Target, a protein annotated as a urease from Sphingomonadales: MILTALLLMQASAQAAQPQVDCENAMTQMDMNICAGREYQAADRELNAVWKKASQRAKSVDKDVGDGTQHRELLAAQRAWLTFRDAQCSFEANQYRGGSIMPLIRSTCLTALTEARTKQLREYLEFPG

Starting nanobody (VHH): ELQLVESGGGLVQAGGSLTVSCAASGFTLSDYFVGWSRQAPGKERELVAMINEEDNIDYADTVEGRFTISRDNAKNTLYLQMNSLKPEDTAMYYCVAVKLYKTEDGGGKEQYWGQGTQVTVSG

A model of the two together, with the target as the first chain:
Amino acid sequence: MILTALLLMQASAQAAQPQVDCENAMTQMDMNICAGREYQAADRELNAVWKKASQRAKSVDKDVGDGTQHRELLAAQRAWLTFRDAQCSFEANQYRGGSIMPLIRSTCLTALTEARTKQLREYLEFPG
Amino acid sequence: ELQLVESGGGLVQAGGSLTVSCAASGFTLSDYFVGWSRQAPGKERELVAMINEEDNIDYADTVEGRFTISRDNAKNTLYLQMNSLKPEDTAMYYCVAVKLYKTEDGGGKEQYWGQGTQVTVSG
Repeated sequence: MILTALLLMQASAQAAQPQVDCENAMTQMDMNICAGREYQAADRELNAVWKKASQRAKSVDKDVGDGTQHRELLAAQRAWLTFRDAQCSFEANQYRGGSIMPLIRSTCLTALTEARTKQLREYLEFPG
Repeated sequence: ELQLVESGGGLVQAGGSLTVSCAASGFTLSDYFVGWSRQAPGKERELVAMINEEDNIDYADTVEGRFTISRDNAKNTLYLQMNSLKPEDTAMYYCVAVKLYKTEDGGGKEQYWGQGTQVTVSG
């Protein structure tokens, strides 16, 4: 009874948070929020596909008796992550001081993240 | 040819006013996020004023209340009215237009910068 009432109070507090209509984002703040949500979704999808790709590479290495494929895939992923973050900071910093800056960063992050996810899906689609 | 050309810079006394303008050719400014950036010697470029596609206007804290951005769609020209100028406003002022788009293989950015117009505030 007490635990149930506490959960309802917590749900009510979270339901009071601002909602942004991303189909009709008109202010720069709303556009920034919506682009951030697109990036978060792209990042979640990348992480899900990465787990599958990493597991496949480990399985291949076990079958052939070395650790080379997973090690090389992981090295590529780490280098790509460093590049993604540096590139998108570089692009965003061209708009330093402006409220558009988060939009530029998030849009860049989404594009590079979706492209990487496609590369990892192609790796998963090869027989082998 | 797609280009942005700034004009109207010059020397002005501290406390004075100046308007710089940016004429666009080859594309329609109202289809873009548009703004003014500045770069003082030895400093990084900073965006000081912008208008988004929905005509929402935003300013950097350092210029809010002193600078006014506007766009004349009939002339395809962007303006920056600068009042109460200070020596720290001395910079090369650049016009920028940017459009973001999405393709099936990711996203892209269409971006144009002008060559700049010098504003020098003597105090």

The site on the target is mostly helical. It offers a hydrophobic patch (Met31, Tyr95, Ile100, Leu103, Ile104), the acidic residues Glu38, Glu91 and Glu114, and loops at Met26–Thr27 and Arg96–Ser99. Numbering is sequential along each chain and follows no antibody scheme.

All structures here are computer models, and every effect on binding is predicted from them, not measured. The starting nanobody, which cannot be placed reliably on the target, is the first incumbent, meaning the best design so far.

## Trial 1: V96Y/V98A

The CDR3 pair V96Y/V98A is predicted to impair binding and is dropped. One valine becomes a large aromatic and the other shrinks to a methyl group. Neither version settles into a trustworthy pose, so contacts cannot explain the difference.

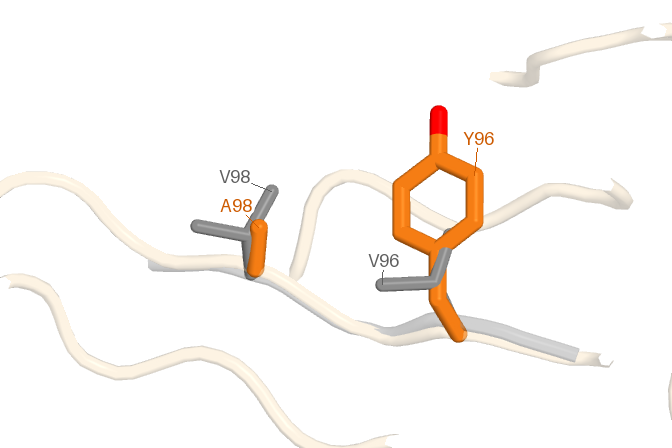
V96Y/V98A with the old binder laid onto the new pose, old side chains in gray and new in orange; target residues, blue in the close-ups, are too distant to be drawn here. In every panel, a dashed line is a polar contact in that particular model; the text counts only contacts that most of the models share.

## Trial 2: E54G/N56R

With E54G/N56R in CDR2, predicted affinity is higher, and this design becomes the incumbent. The nanobody now has a defined pose, with its Arg56 resting against target Thr27 and its Gly54 grazing target Met26. Removing a carboxylate beside a methionine may help, as may the arginine's long reach, but the two effects cannot be separated.

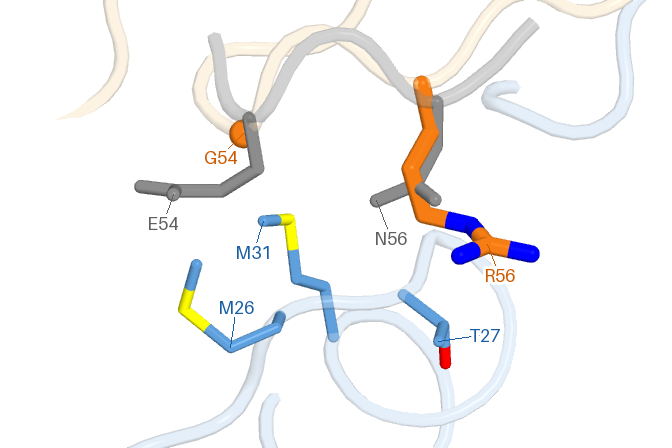
E54G/N56R with target Met26, Thr27 and Met31.

## Trial 3: D105T/G107S

D105T/G107S in CDR3 scores level with the incumbent and is not kept. Binder Asp105 forms a salt bridge with target Lys118, whereas threonine finds no lasting partner. Meanwhile, binder Ser107 sits more firmly on target Ala111 than glycine does, and binder Glu53 gains packing against target Met31. These changes may cancel, or each may matter little.

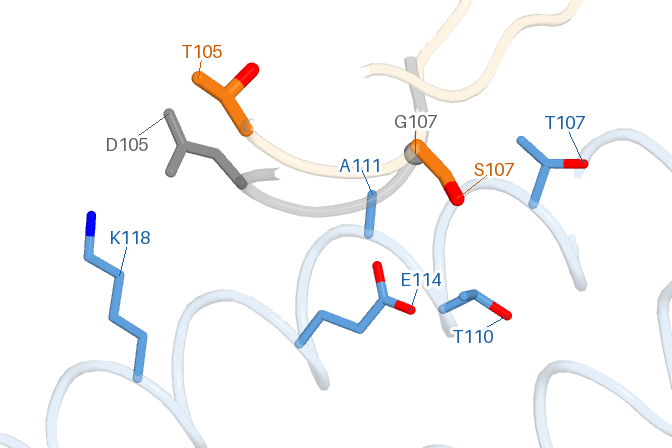
D105T/G107S with target Thr107, Thr110, Ala111, Glu114 and Lys118.

## Trial 4: K102N

Predicted affinity is lower with K102N, so the lysine stays. In the incumbent, CDR3 Lys102 forms a salt bridge with target Glu38, and with asparagine the binder's placement becomes uncertain. A short, neutral amide probably lacks both the reach and the charge that this glutamate calls for.

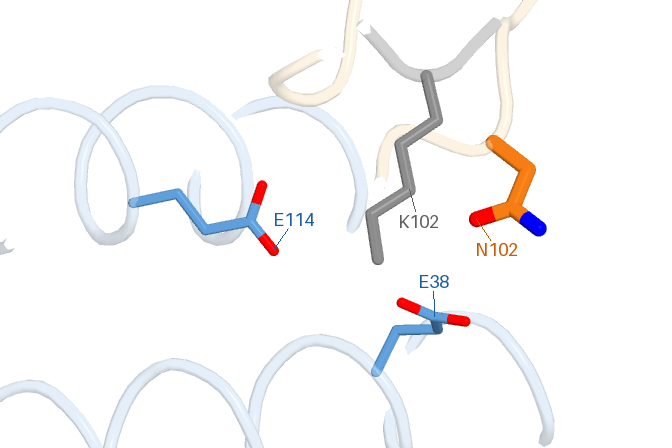
K102N with target Glu38 and Glu114.

## Trial 5: N52F/R56N

N52F/R56N leaves predicted binding about the same, and the incumbent stands. Binder Asn52 only brushes target Gln28, while phenylalanine lies against Gln28, Met31 and Ile100. Binder position 56 trades packing on target Thr27 for a hydrogen bond to the Met26 backbone. However, binder Phe33 loses its hold on target Ile100 and Leu103, which suggests that the two rings compete for one patch.

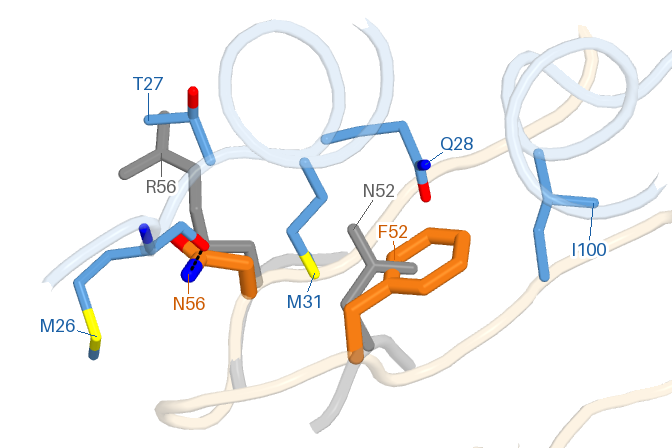
N52F/R56N with target Met26, Thr27, Gln28, Met31 and Ile100.

## Trial 6: G108T

G108T makes no appreciable difference to predicted affinity and is set aside. Both glycine and threonine at this CDR3 position merely skim target Thr107, so the added side chain appears to be tolerated without doing useful work.

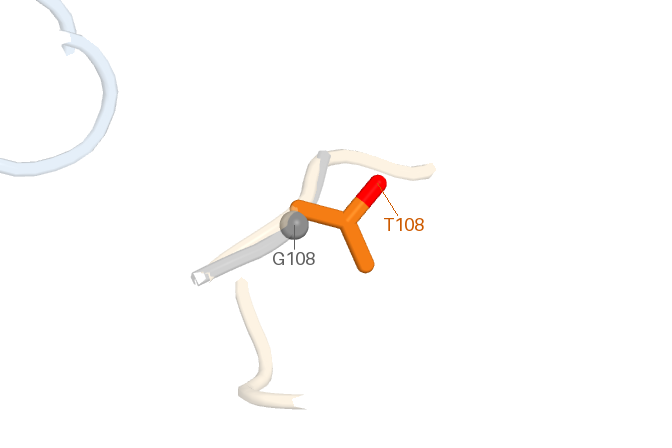
G108T, with no target residue near enough to be drawn.

## Trial 7: D58T/G107I

D58T/G107I scores far below the incumbent and is discarded. Beforehand, binder Asp58 hydrogen-bonds to target Ser99, and binder Gly107 lightly touches target Ala111 and Glu114. The variant has no dependable pose. Threonine may fail to hold the serine, or the β-branched isoleucine may strain CDR3, and either mutation could be responsible.

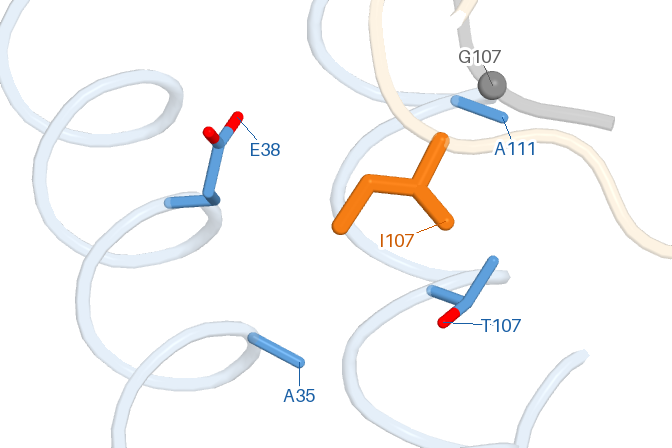
G107I with target Ala35, Glu38, Thr107 and Ala111.

## Trial 8: D105E

Predicted binding is essentially unchanged by D105E, so the binder keeps Asp105. Glutamate preserves the charge, yet the salt bridge to target Lys118 fades to a glancing contact. Together with trial 3, this suggests that the bridge contributes little.

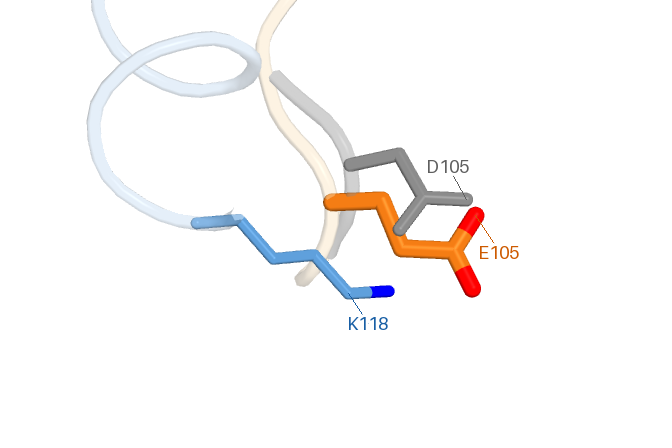
D105E with target Lys118.

## Trial 9: R56V/K109R

R56V/K109R is predicted to impair binding and is not adopted. The incumbent's Arg56 leans on target Thr27, while its Lys109 pairs with target Glu91 and lies along Ile104. The variant cannot be placed with confidence. Arginine keeps the positive charge, but its broad tip may fit poorly where lysine sits, or valine may serve the target loop less well.

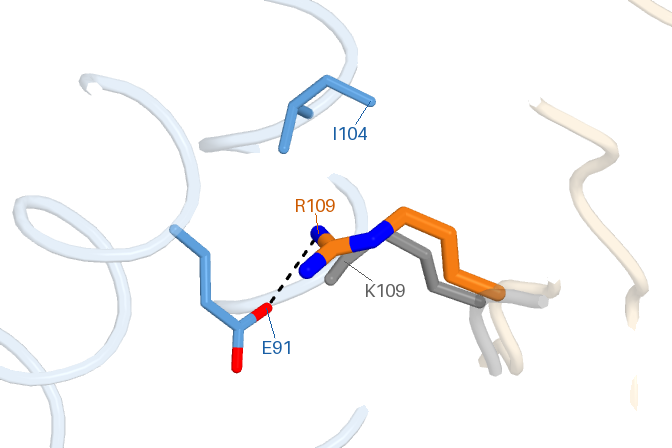
K109R with target Glu91 and Ile104.

## Trial 10: M50Y

M50Y gives a much lower predicted affinity, and methionine is retained. Met50 in the binder's CDR2 nestles against target Tyr95 and Ile100, and with tyrosine no reliable pose emerges. The likely reason is shape: a flexible thioether can adapt to a hydrophobic space that a rigid ring with a polar hydroxyl overfills.

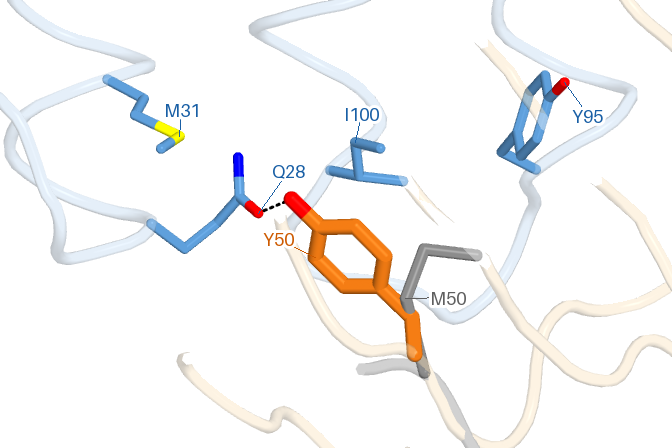
M50Y with target Gln28, Met31, Tyr95 and Ile100.

## Trial 11: F33D/N52V

The F33D/N52V variant scores below the incumbent and is dropped. Phe33 in CDR1 covers target Met31, Ile100 and Leu103, while binder Asn52 has only marginal contact with target Gln28. After the mutations, the pose is unresolved. Putting a carboxylate against a hydrophobic patch is the more plausible cause, although the valine is not tested alone.

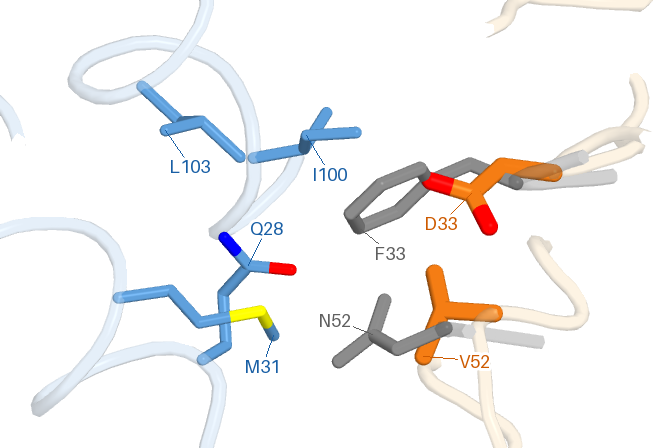
F33D/N52V with target Gln28, Met31, Ile100 and Leu103.

## Trial 12: D105V/K109Y

D105V/K109Y is predicted to impair binding severely, so the incumbent remains. The binder gives up the charges that pair with target Lys118 and Glu91, and it no longer docks convincingly. Since other changes at binder position 105 are tolerated, suspicion falls on the loss of Lys109, which also packs against target Ile104. A cost from valine cannot be excluded.

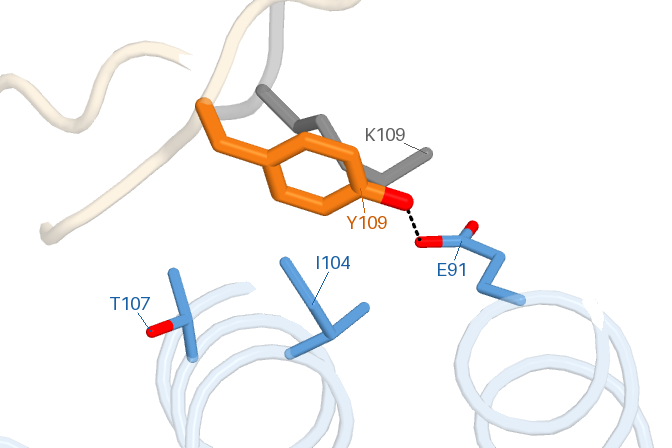
K109Y with target Glu91, Ile104 and Thr107.

## Trial 13: G107H

G107H is predicted to improve binding and is carried forward. Where glycine scarcely reaches target Ala111 and Glu114, binder His107 packs against both and against target Thr110. It also hydrogen-bonds to Glu114 through both side chain and backbone.

A flat, polar ring seems well suited to covering this helix while engaging its acid. The serine of trial 3 offers less surface, and the isoleucine of trial 7 has no side-chain donor, though each comes with a second mutation.

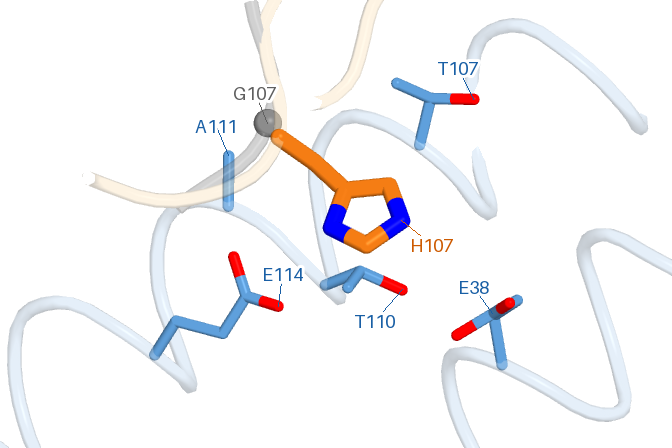
G107H with target Glu38, Thr107, Thr110, Ala111 and Glu114.

## Trial 14: E53S

E53S scores above the incumbent and replaces it. Binder residue 53 makes only faint contact with target Met31 either way. The gain shows up next door, where binder Asn52 now hydrogen-bonds to the backbone of target Met26 and packs against Met31. A smaller, uncharged neighbor may let CDR2 settle more closely.

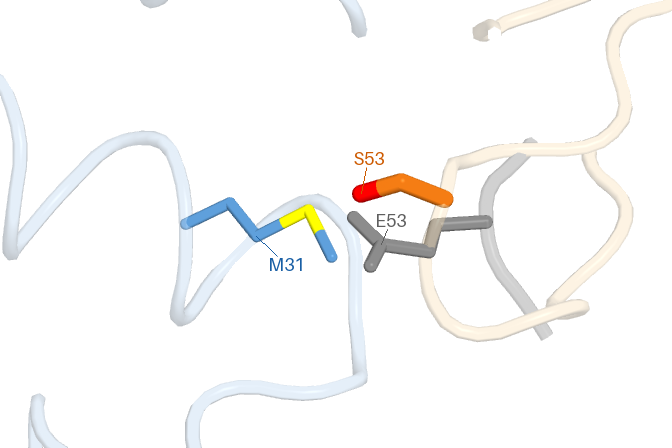
E53S with target Met31.

## Trial 15: G54L

With G54L, predicted affinity is lower, and glycine stays. Leucine presses against target Met26 and Met31, which binder Gly54 only grazes, so the contacts alone do not explain the result. Glycine may allow a CDR2 backbone shape that larger residues resist, which would also fit the replacement of glutamate in trial 2.

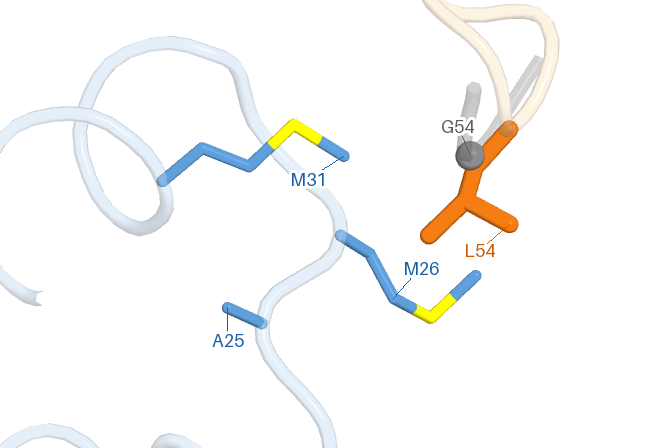
G54L with target Ala25, Met26 and Met31.

## The resulting design

The best design overall carries E53S/E54G/N56R/G107H. It scores far above the start in predicted binding and has a confidently modelled interface.

Its sequence: ELQLVESGGGLVQAGGSLTVSCAASGFTLSDYFVGWSRQAPGKERELVAMINSGDRIDYADTVEGRFTISRDNAKNTLYLQMNSLKPEDTAMYYCVAVKLYKTEDGHGKEQYWGQGTQVTVSG

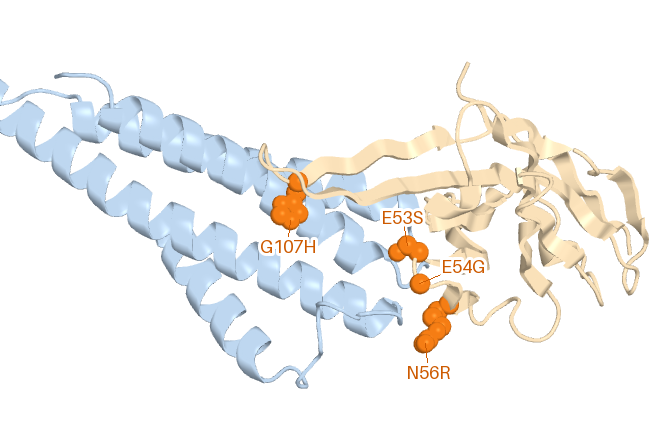
The whole final complex, with the target in pale blue, the binder in pale orange and side chains that differ from the start as orange spheres.

## What this target wants

On the hydrophobic patch, the predictions favor nonpolar binder side chains of matching size: aromatic Phe33 and flexible Met50. In the final model, binder Val96 and Val98 also meet target Tyr95, and binder Leu100 meets target Leu103 and Ile104.

Around the patch, the predictions favor a partner for each acid, with binder Lys102, Lys109 and His107 facing target Glu38, Glu91 and Glu114, respectively. In CDR2 they favor small residues at 53 and 54, with Asn52 and Arg56 on the target's Met26–Thr27 loop and binder Asp58 bonded to target Ser99.

Other modelled contacts go untested. Binder Glu44 forms a salt bridge with target Arg96, binder Leu47 pairs with that arginine's backbone, and binder Gln111 and Trp113 engage target Gln94 and Tyr95.

On the binder, the predictions argue against tyrosine at 50, leucine at 54 and a short neutral residue at 102. Less certainly, because the evidence comes from paired mutations, they disfavor an acid at 33 and replacing Asp58, Lys109 or the valines at 96 and 98. Positions 105 and 108 tolerate modest changes with no predicted gain.